# Designing a minibinder against the exodeoxyribonuclease VII small subunit

The target is an archaeal exodeoxyribonuclease VII small subunit, or possibly one domain of it.

Target sequence: MMTMNDKRYTDNIHRIEEIISQLDAGKLPPEEAKKLFGTAKNLIEECEAILNSYSGIIEEMSFVSAGT

Starting 87-residue minibinder: MSRSERVLERIREQKERRAEREAAEAGANHAGETELARLKRRLIDAADRWLDRAAERLEREPEPSPETLTDQEAFEITIDALEELEQ

Predicted complex (target, then binder):
Amino acid sequence: MMTMNDKRYTDNIHRIEEIISQLDAGKLPPEEAKKLFGTAKNLIEECEAILNSYSGIIEEMSFVSAGT
Amino acid sequence: MSRSERVLERIREQKERRAEREAAEAGANHAGETELARLKRRLIDAADRWLDRAAERLEREPEPSPETLTDQEAFEITIDALEELEQ
């Protein structure tokens, strides 16, 4: 059974994929694209935080080495 | 310089950064890349494509209007967010 964070991570991934599809469709007005991209950015950051909080410790060390 | 010209300049700069990334990636092995990192790159690429269409629109209609000015603000905020995400 998935934990609450695992469900949140999976839901975030799906939502980011939906936003990517909307951006690629090219139908978004600028105000909507701004809002959706901002939402996707926040979802990415949340996913990174979830990974760091437990199964992402090794990945976090890799990011620190690459990002410095 | 007008706001539309400034937005167009920023979009061109983002396009150049994307071209540089793609050239570097063409020579790179991505075997260790996480699913999340790959998804983040896809999001950035989609935003870049959307901005390309915005640039075409601005080139055709460079004169400021209330609607064009609002669109320009949304483009700038999107570019800012894209730059932050790439950090």

The site is mostly helical. Target residues Ile13, Ile16, Ile20, Leu23, Pro30, Phe37 and Ile44 form a hydrophobic surface, accompanied by charged residues such as Glu17, Asp24, Lys41 and Glu48. The starting binder meets it with helices 2 and 3. All structures and binding effects described here are computed predictions, not laboratory measurements.

Each round applies script-chosen edits to the current lead, the best design so far.

## Round 1

Predicted binding affinity following R42K, T70G and F75V turns out essentially unchanged. On helix 2, binder Lys42 rests against target Ile20, which the arginine only grazes. On helix 3, Val75 gives up the phenylalanine's contact with target Pro30, while position 70 stays peripheral. Gains and losses may cancel, and the starting design remains the current lead.

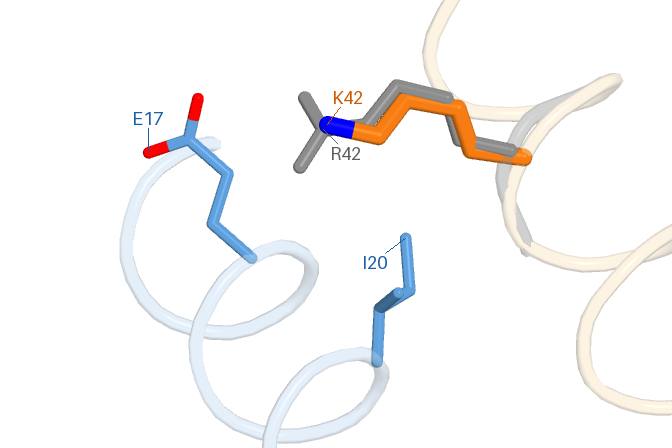
R42K beside target Glu17 and Ile20, with the old side chain gray, the new one orange and target residues blue. Dashes in these pictures mark polar contacts in a single prediction; the text counts only contacts that most of the models share.

## Round 2

What is modeled in this case is R57H with L82P, and the pair appears to impair binding severely. In the current lead, Leu82 lies against target Phe37 and Arg57 brushes target Pro30. The variant cannot be placed reliably, so its contacts are unknown. Proline plausibly disrupts helix 3, though its effect is not isolated. Both edits are dropped.

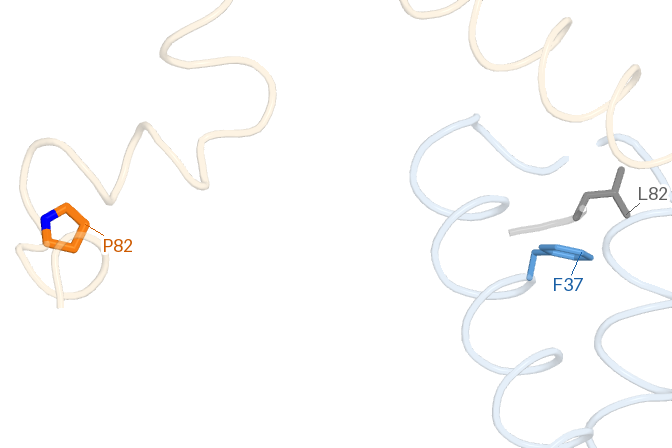
L82P near target Phe37, with the variant overlaid on the earlier design's pose.

## Round 3

Following F75L, the target is expected to be bound better than by the current lead. The smaller leucine on helix 3 makes only glancing contact with target Pro30, where the phenylalanine sits snugly, so the contacts do not explain the gain. F75L is carried forward.

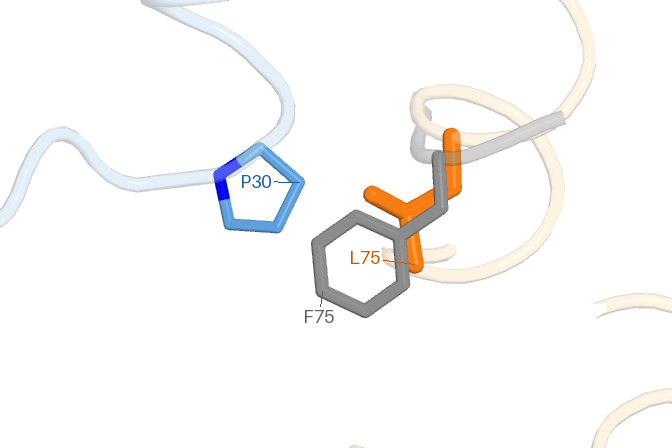
F75L beside target Pro30.

## Round 4

Computed affinity following S4R and Q72M turns out higher. Neither binder position, on helices 1 and 3 respectively, touches the target consistently before or after. An effect on the binder's own fold or charge is possible, but neither edit can be credited alone. Both join the current lead.

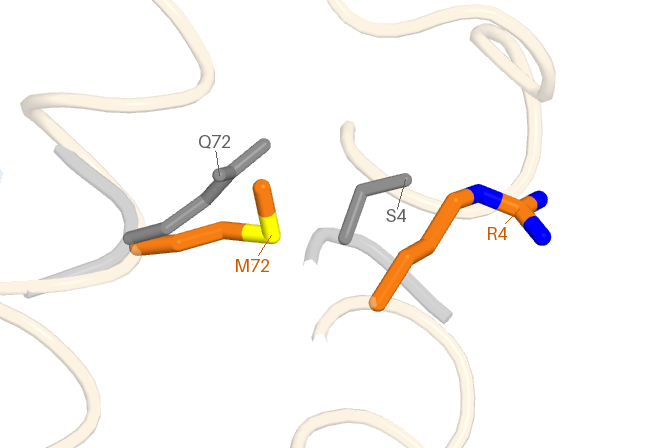
S4R and Q72M, with no target residue near enough to draw.

## Round 5

Modeled here is W50N, which appears to leave binding about the same. On helix 2, binder Trp50 covers target Leu23, Pro30 and Ala33 and hydrogen-bonds to the backbone of target Leu28. Asparagine merely skims target Leu23 and Ala33. The large ring therefore seems dispensable despite its contacts, but the edit is not adopted in this round.

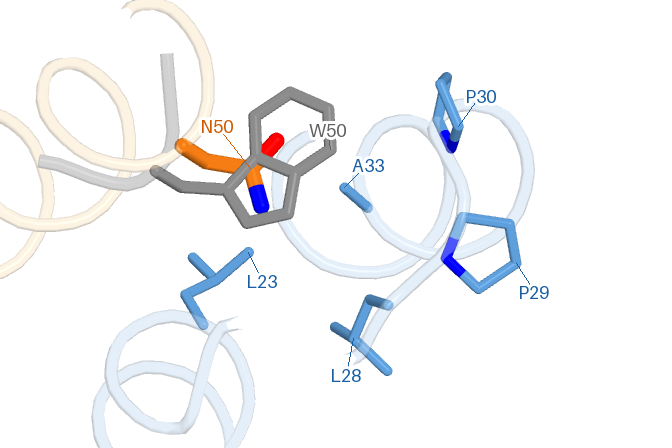
W50N with target Leu23, Leu28, Pro30 and Ala33.

## Round 6

Following L36W, R42V and A47M, the target is predicted to be bound worse than by the current lead. All lie on helix 2. Binder Trp36 keeps the leucine's contacts with target Cys47, Glu48 and Leu51 and adds Ile13, Ile16 and Ile44. Binder Met47 reaches target Leu23 as well as Phe37, and Val42 stays on target Ile20. The added bulk may crowd the interface, and the edits are discarded.

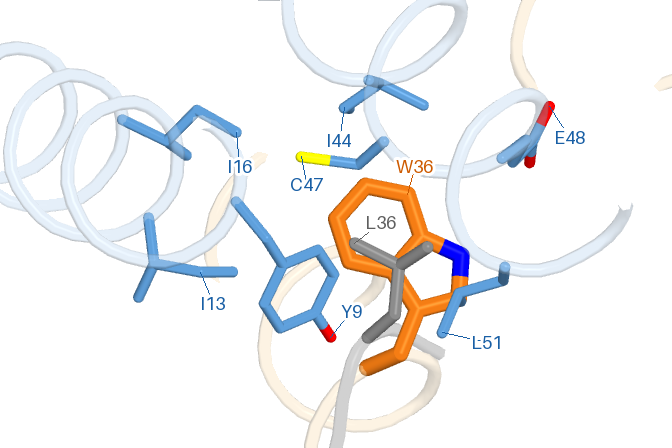
L36W among target Ile13, Ile16, Ile44, Cys47, Glu48 and Leu51.

## Round 7

Predicted affinity following L43F turns out lower. Binder Leu43, on helix 2, nestles among target Ile20, Phe37 and Ala40. Phenylalanine also reaches target Ile19 and Leu23, but binder Ala81 and Leu85 lose hold of target Phe37. The ring may gain its room at the expense of helix 3, and the binder keeps Leu43.

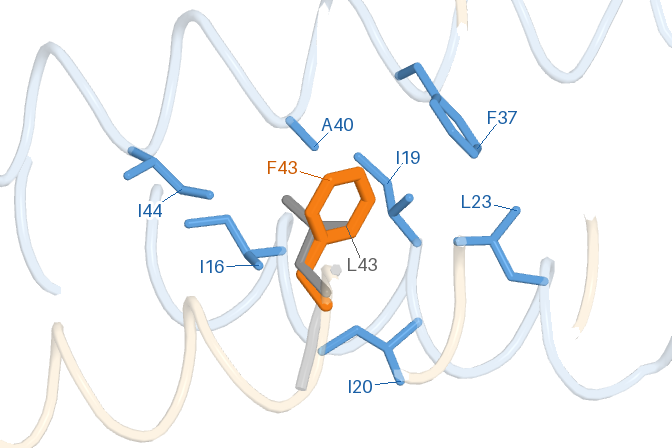
L43F among target Ile19, Ile20, Leu23, Phe37 and Ala40.

## Round 8

What is modeled in this case is R42V with A74G and E84D, and the set appears to impair binding greatly. Binder Val42 retains contact with target Ile20. On helix 3, Gly74 largely loses the alanine's packing against target Pro30 and Lys34, and the shorter Asp84 touches target Lys41 without the glutamate's salt bridge. Either loss could matter, as could glycine's tendency to loosen helices. None is kept.

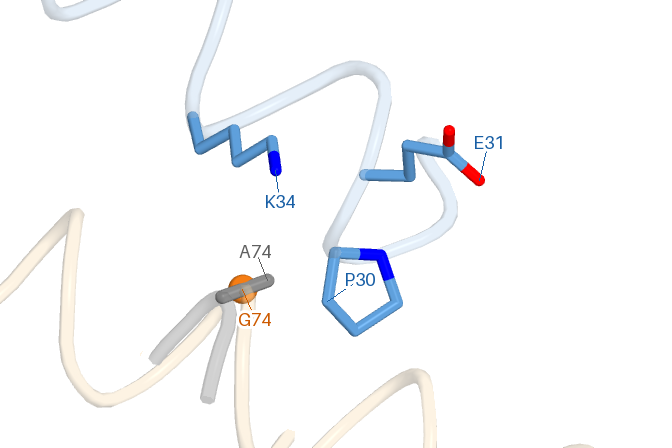
A74G beside target Pro30, Glu31 and Lys34.

## Round 9

Following K15A, I44L and W50N, the target is expected to be bound better than by the current lead. Binder positions 15 (helix 1) and 44 (helix 2) have no lasting target contact before or after. Binder Asn50 trades the tryptophan's contacts around target Pro30 for a hydrogen bond to the target's Leu23 backbone and packing against its Phe37. Binder Glu35, Leu36 and Leu39 also pick up target Ile13, Ile44 and Glu17, respectively.

Since W50N alone is neutral in round 5, one or both companion edits probably contribute, perhaps by adjusting how helix 2 sits. All three are carried forward.

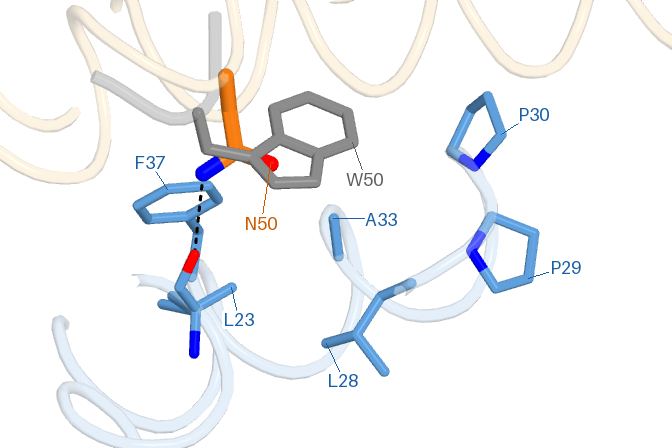
W50N with target Leu23, Leu28, Pro30, Ala33 and Phe37.

## Round 10

Computed affinity following L36F and L43V turns out lower. Binder Phe36 extends the leucine's reach to target Ile13 and Leu51, while the shorter Val43 holds target Ile20 and Phe37 but loses Ala40. Too much bulk at one position or too little at the other could be responsible. The current lead stands.

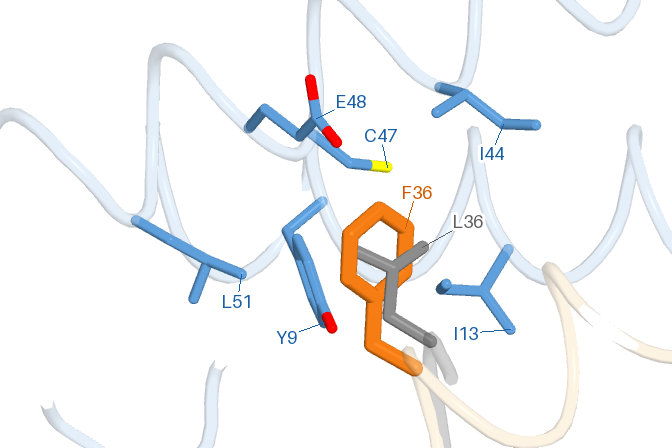
L36F among target Ile13, Ile44, Cys47, Glu48 and Leu51.

## Round 11

Modeled here are R57V and I79A, which appear to weaken binding sharply. Binder Val57 loses the arginine's faint touch on target Pro30, and Ala79, on helix 3, no longer reaches target Phe37 as the isoleucine does. Lost hydrophobic cover is a plausible cause, though the edits are not separated. Both are dropped.

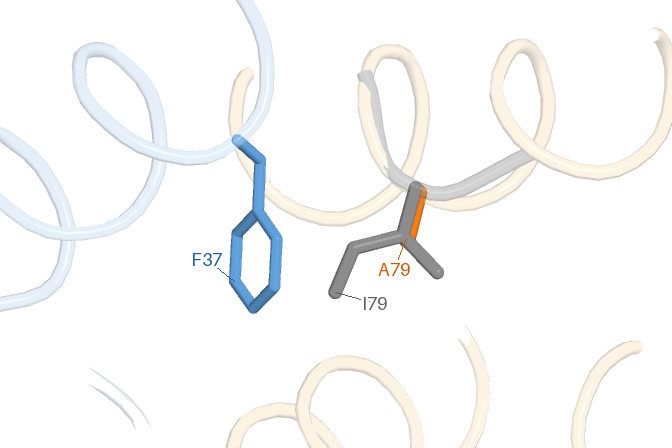
I79A beside target Phe37.

## Round 12

Following L36I, the target is predicted to be bound about as well as by the current lead. Binder Ile36 keeps target Cys47 and Glu48 and exchanges Ile44 for Tyr9, to which binder Glu35 now hydrogen-bonds. An aliphatic side chain of the same size seems tolerated, but the binder keeps Leu36.

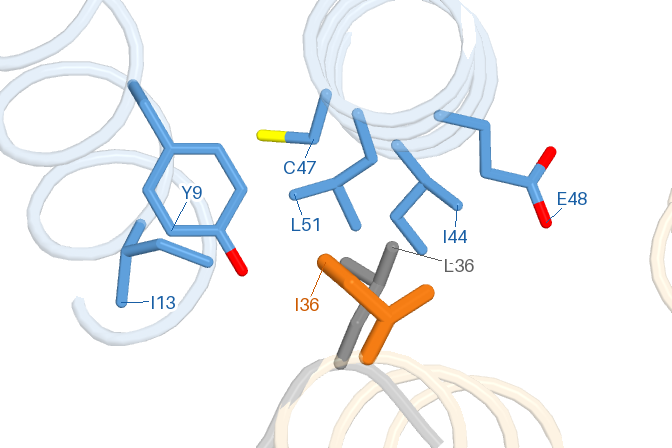
L36I among target Tyr9, Ile44, Cys47 and Glu48.

## Round 13

Predicted affinity following L39H, N50M and L85Y turns out far lower, and the binder sits differently. Binder His39 leaves the leucine's patch of target Ile13, Ile16, Glu17 and Ile20 for Tyr9 and Leu51. Binder Met50 lacks the asparagine's hydrogen bond and lodges near target Ile20, Phe37 and Ala40, while binder position 85 moves from target Lys41 and Ile44 to Ser55. With the whole pose changed, no single edit can be blamed. None is kept.

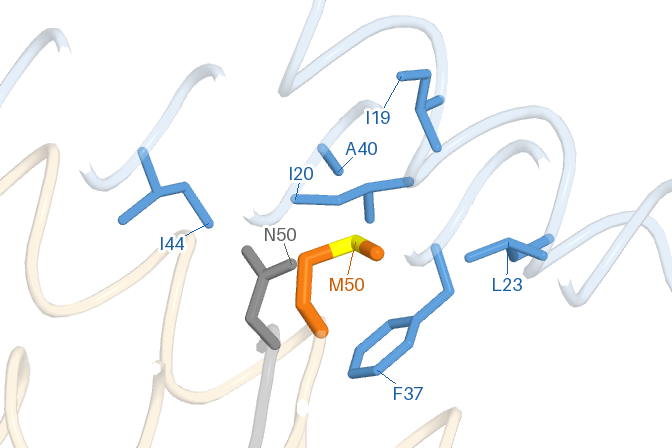
N50M near target Ile20, Leu23, Phe37 and Ala40, with the old binder overlaid on the new pose.

## Round 14

What is modeled in this case is L36Y, and it appears to impair binding. Binder Tyr36 adds contacts with target Tyr9, Ile13 and Leu51 and a hydrogen bond to Glu48. However, binder Ala46 and Leu82 slip off target Phe37, and binder Arg53 loses its hydrogen bond to the target's Gly26 backbone. A ring here may unseat the rest of the interface, consistent with rounds 6 and 10. The edit is discarded.

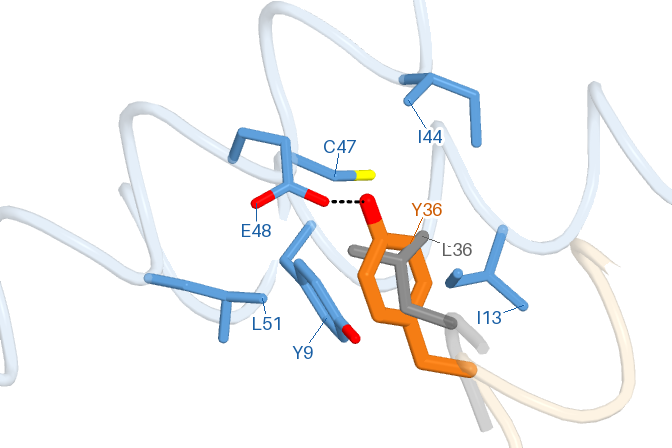
L36Y among target Tyr9, Ile13, Ile44, Glu48 and Leu51.

## Round 15

Following L39M and D71V, the target is expected to be bound worse than by the current lead. On helix 3, Val71 removes a negative charge near target Glu31 and rests on that residue and Pro30. On helix 2, Met39 loses the leucine's contacts with target Ile13 and Ile20, which may outweigh any relief of repulsion. Neither edit is kept.

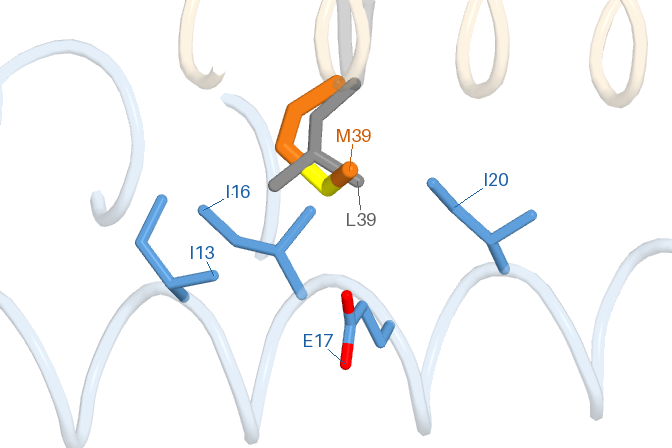
L39M beside target Ile13, Ile16, Glu17 and Ile20.

## Round 16

Computed affinity following A46T, N50E and I79F turns out much lower. All three positions still touch target Phe37, and binder Thr46 adds a hydrogen bond to target Asp24. The carboxylate of binder Glu50 cannot donate the asparagine's hydrogen bond to the target's Leu23 backbone, and binder Leu75 loses target Pro30 and Phe37. Charge against a hydrophobic surface, or crowding by the new ring, may be responsible. The current lead stands.

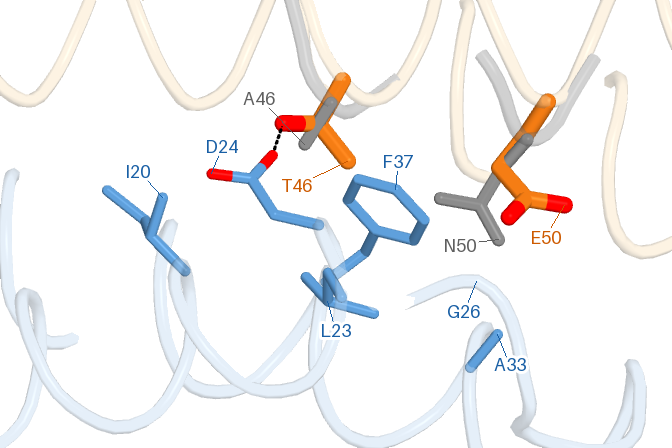
A46T and N50E near target Leu23, Asp24 and Phe37.

## Round 17

Modeled here is E35W, which appears to weaken binding. On helix 2, Trp35 keeps the glutamate's contact with target Ile13 and replaces a like-charge approach to target Glu17 with a hydrogen bond. These changes look favorable and do not account for the result. The binder keeps Glu35.

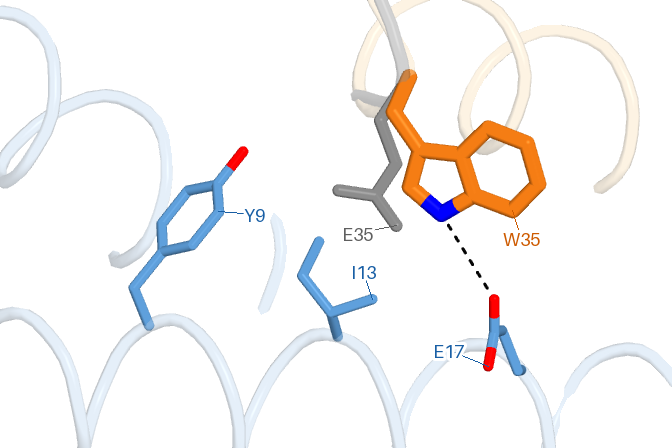
E35W beside target Tyr9, Ile13 and Glu17.

## Round 18

Following L36E, R42P and R49K, the target is predicted to be bound far worse than by the current lead. Binder Glu36 hydrogen-bonds to target Tyr9 but loses the leucine's packing against target Ile44 and Glu48. Binder Lys49 preserves the salt bridge with target Asp24, and Pro42 still touches target Ile20. A charge in a largely hydrophobic patch and a proline within helix 2 are both plausible causes. The edits are dropped.

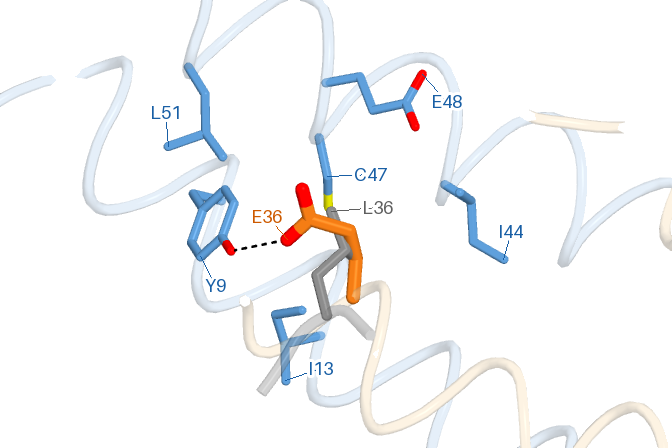
L36E among target Tyr9, Ile44, Cys47 and Glu48.

## What the predictions favor

The best design comes from round 9. It carries S4R, K15A, I44L, W50N, Q72M and F75L, has a confidently modeled interface, and is predicted to bind far better than the start.

Final sequence: MSRRERVLERIREQAERRAEREAAEAGANHAGETELARLKRRLLDAADRNLDRAAERLEREPEPSPETLTDMEALEITIDALEELEQ

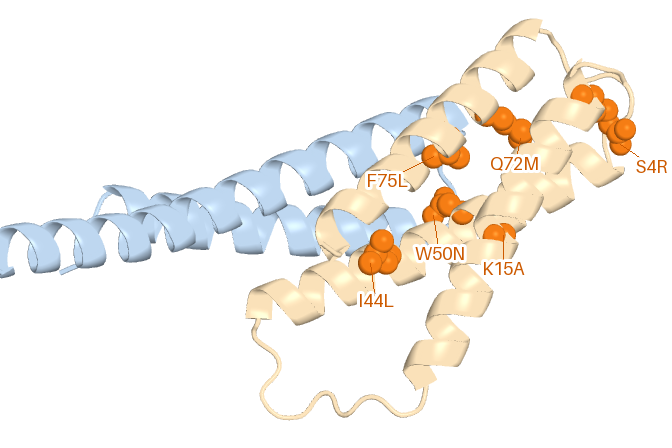
The final complex, with the target pale blue, the binder pale orange and side chains that differ from the start as orange spheres.

The predictions favor medium-sized aliphatic side chains along the target's hydrophobic surface. On binder helix 2, that means leucine or isoleucine at 36 against target Cys47, Leu39 against target Ile13, Ile16 and Ile20, and Leu43 between target Ile20 and Phe37. Binder Ala46, Ala47, Leu75, Thr78, Ile79 and Leu82 surround target Phe37, while binder Leu85 covers target Lys41 and Ile44.

The favored polar contacts are salt bridges from binder Arg49 to target Asp24 and from binder Glu84 to target Lys41, plus hydrogen bonds from binder Asn50 and Arg53 to the target backbone at Leu23 and Gly26. Positions without direct target contact can also help.

The predictions disfavor aromatic rings at binder positions 35, 36 and 43, even when they add contacts. On the less certain evidence of combined edits, they also argue against proline within the interface helices, acidic residues at 36 or 50, replacing Leu39, and shortening the side chains at 43, 74, 79 or 84.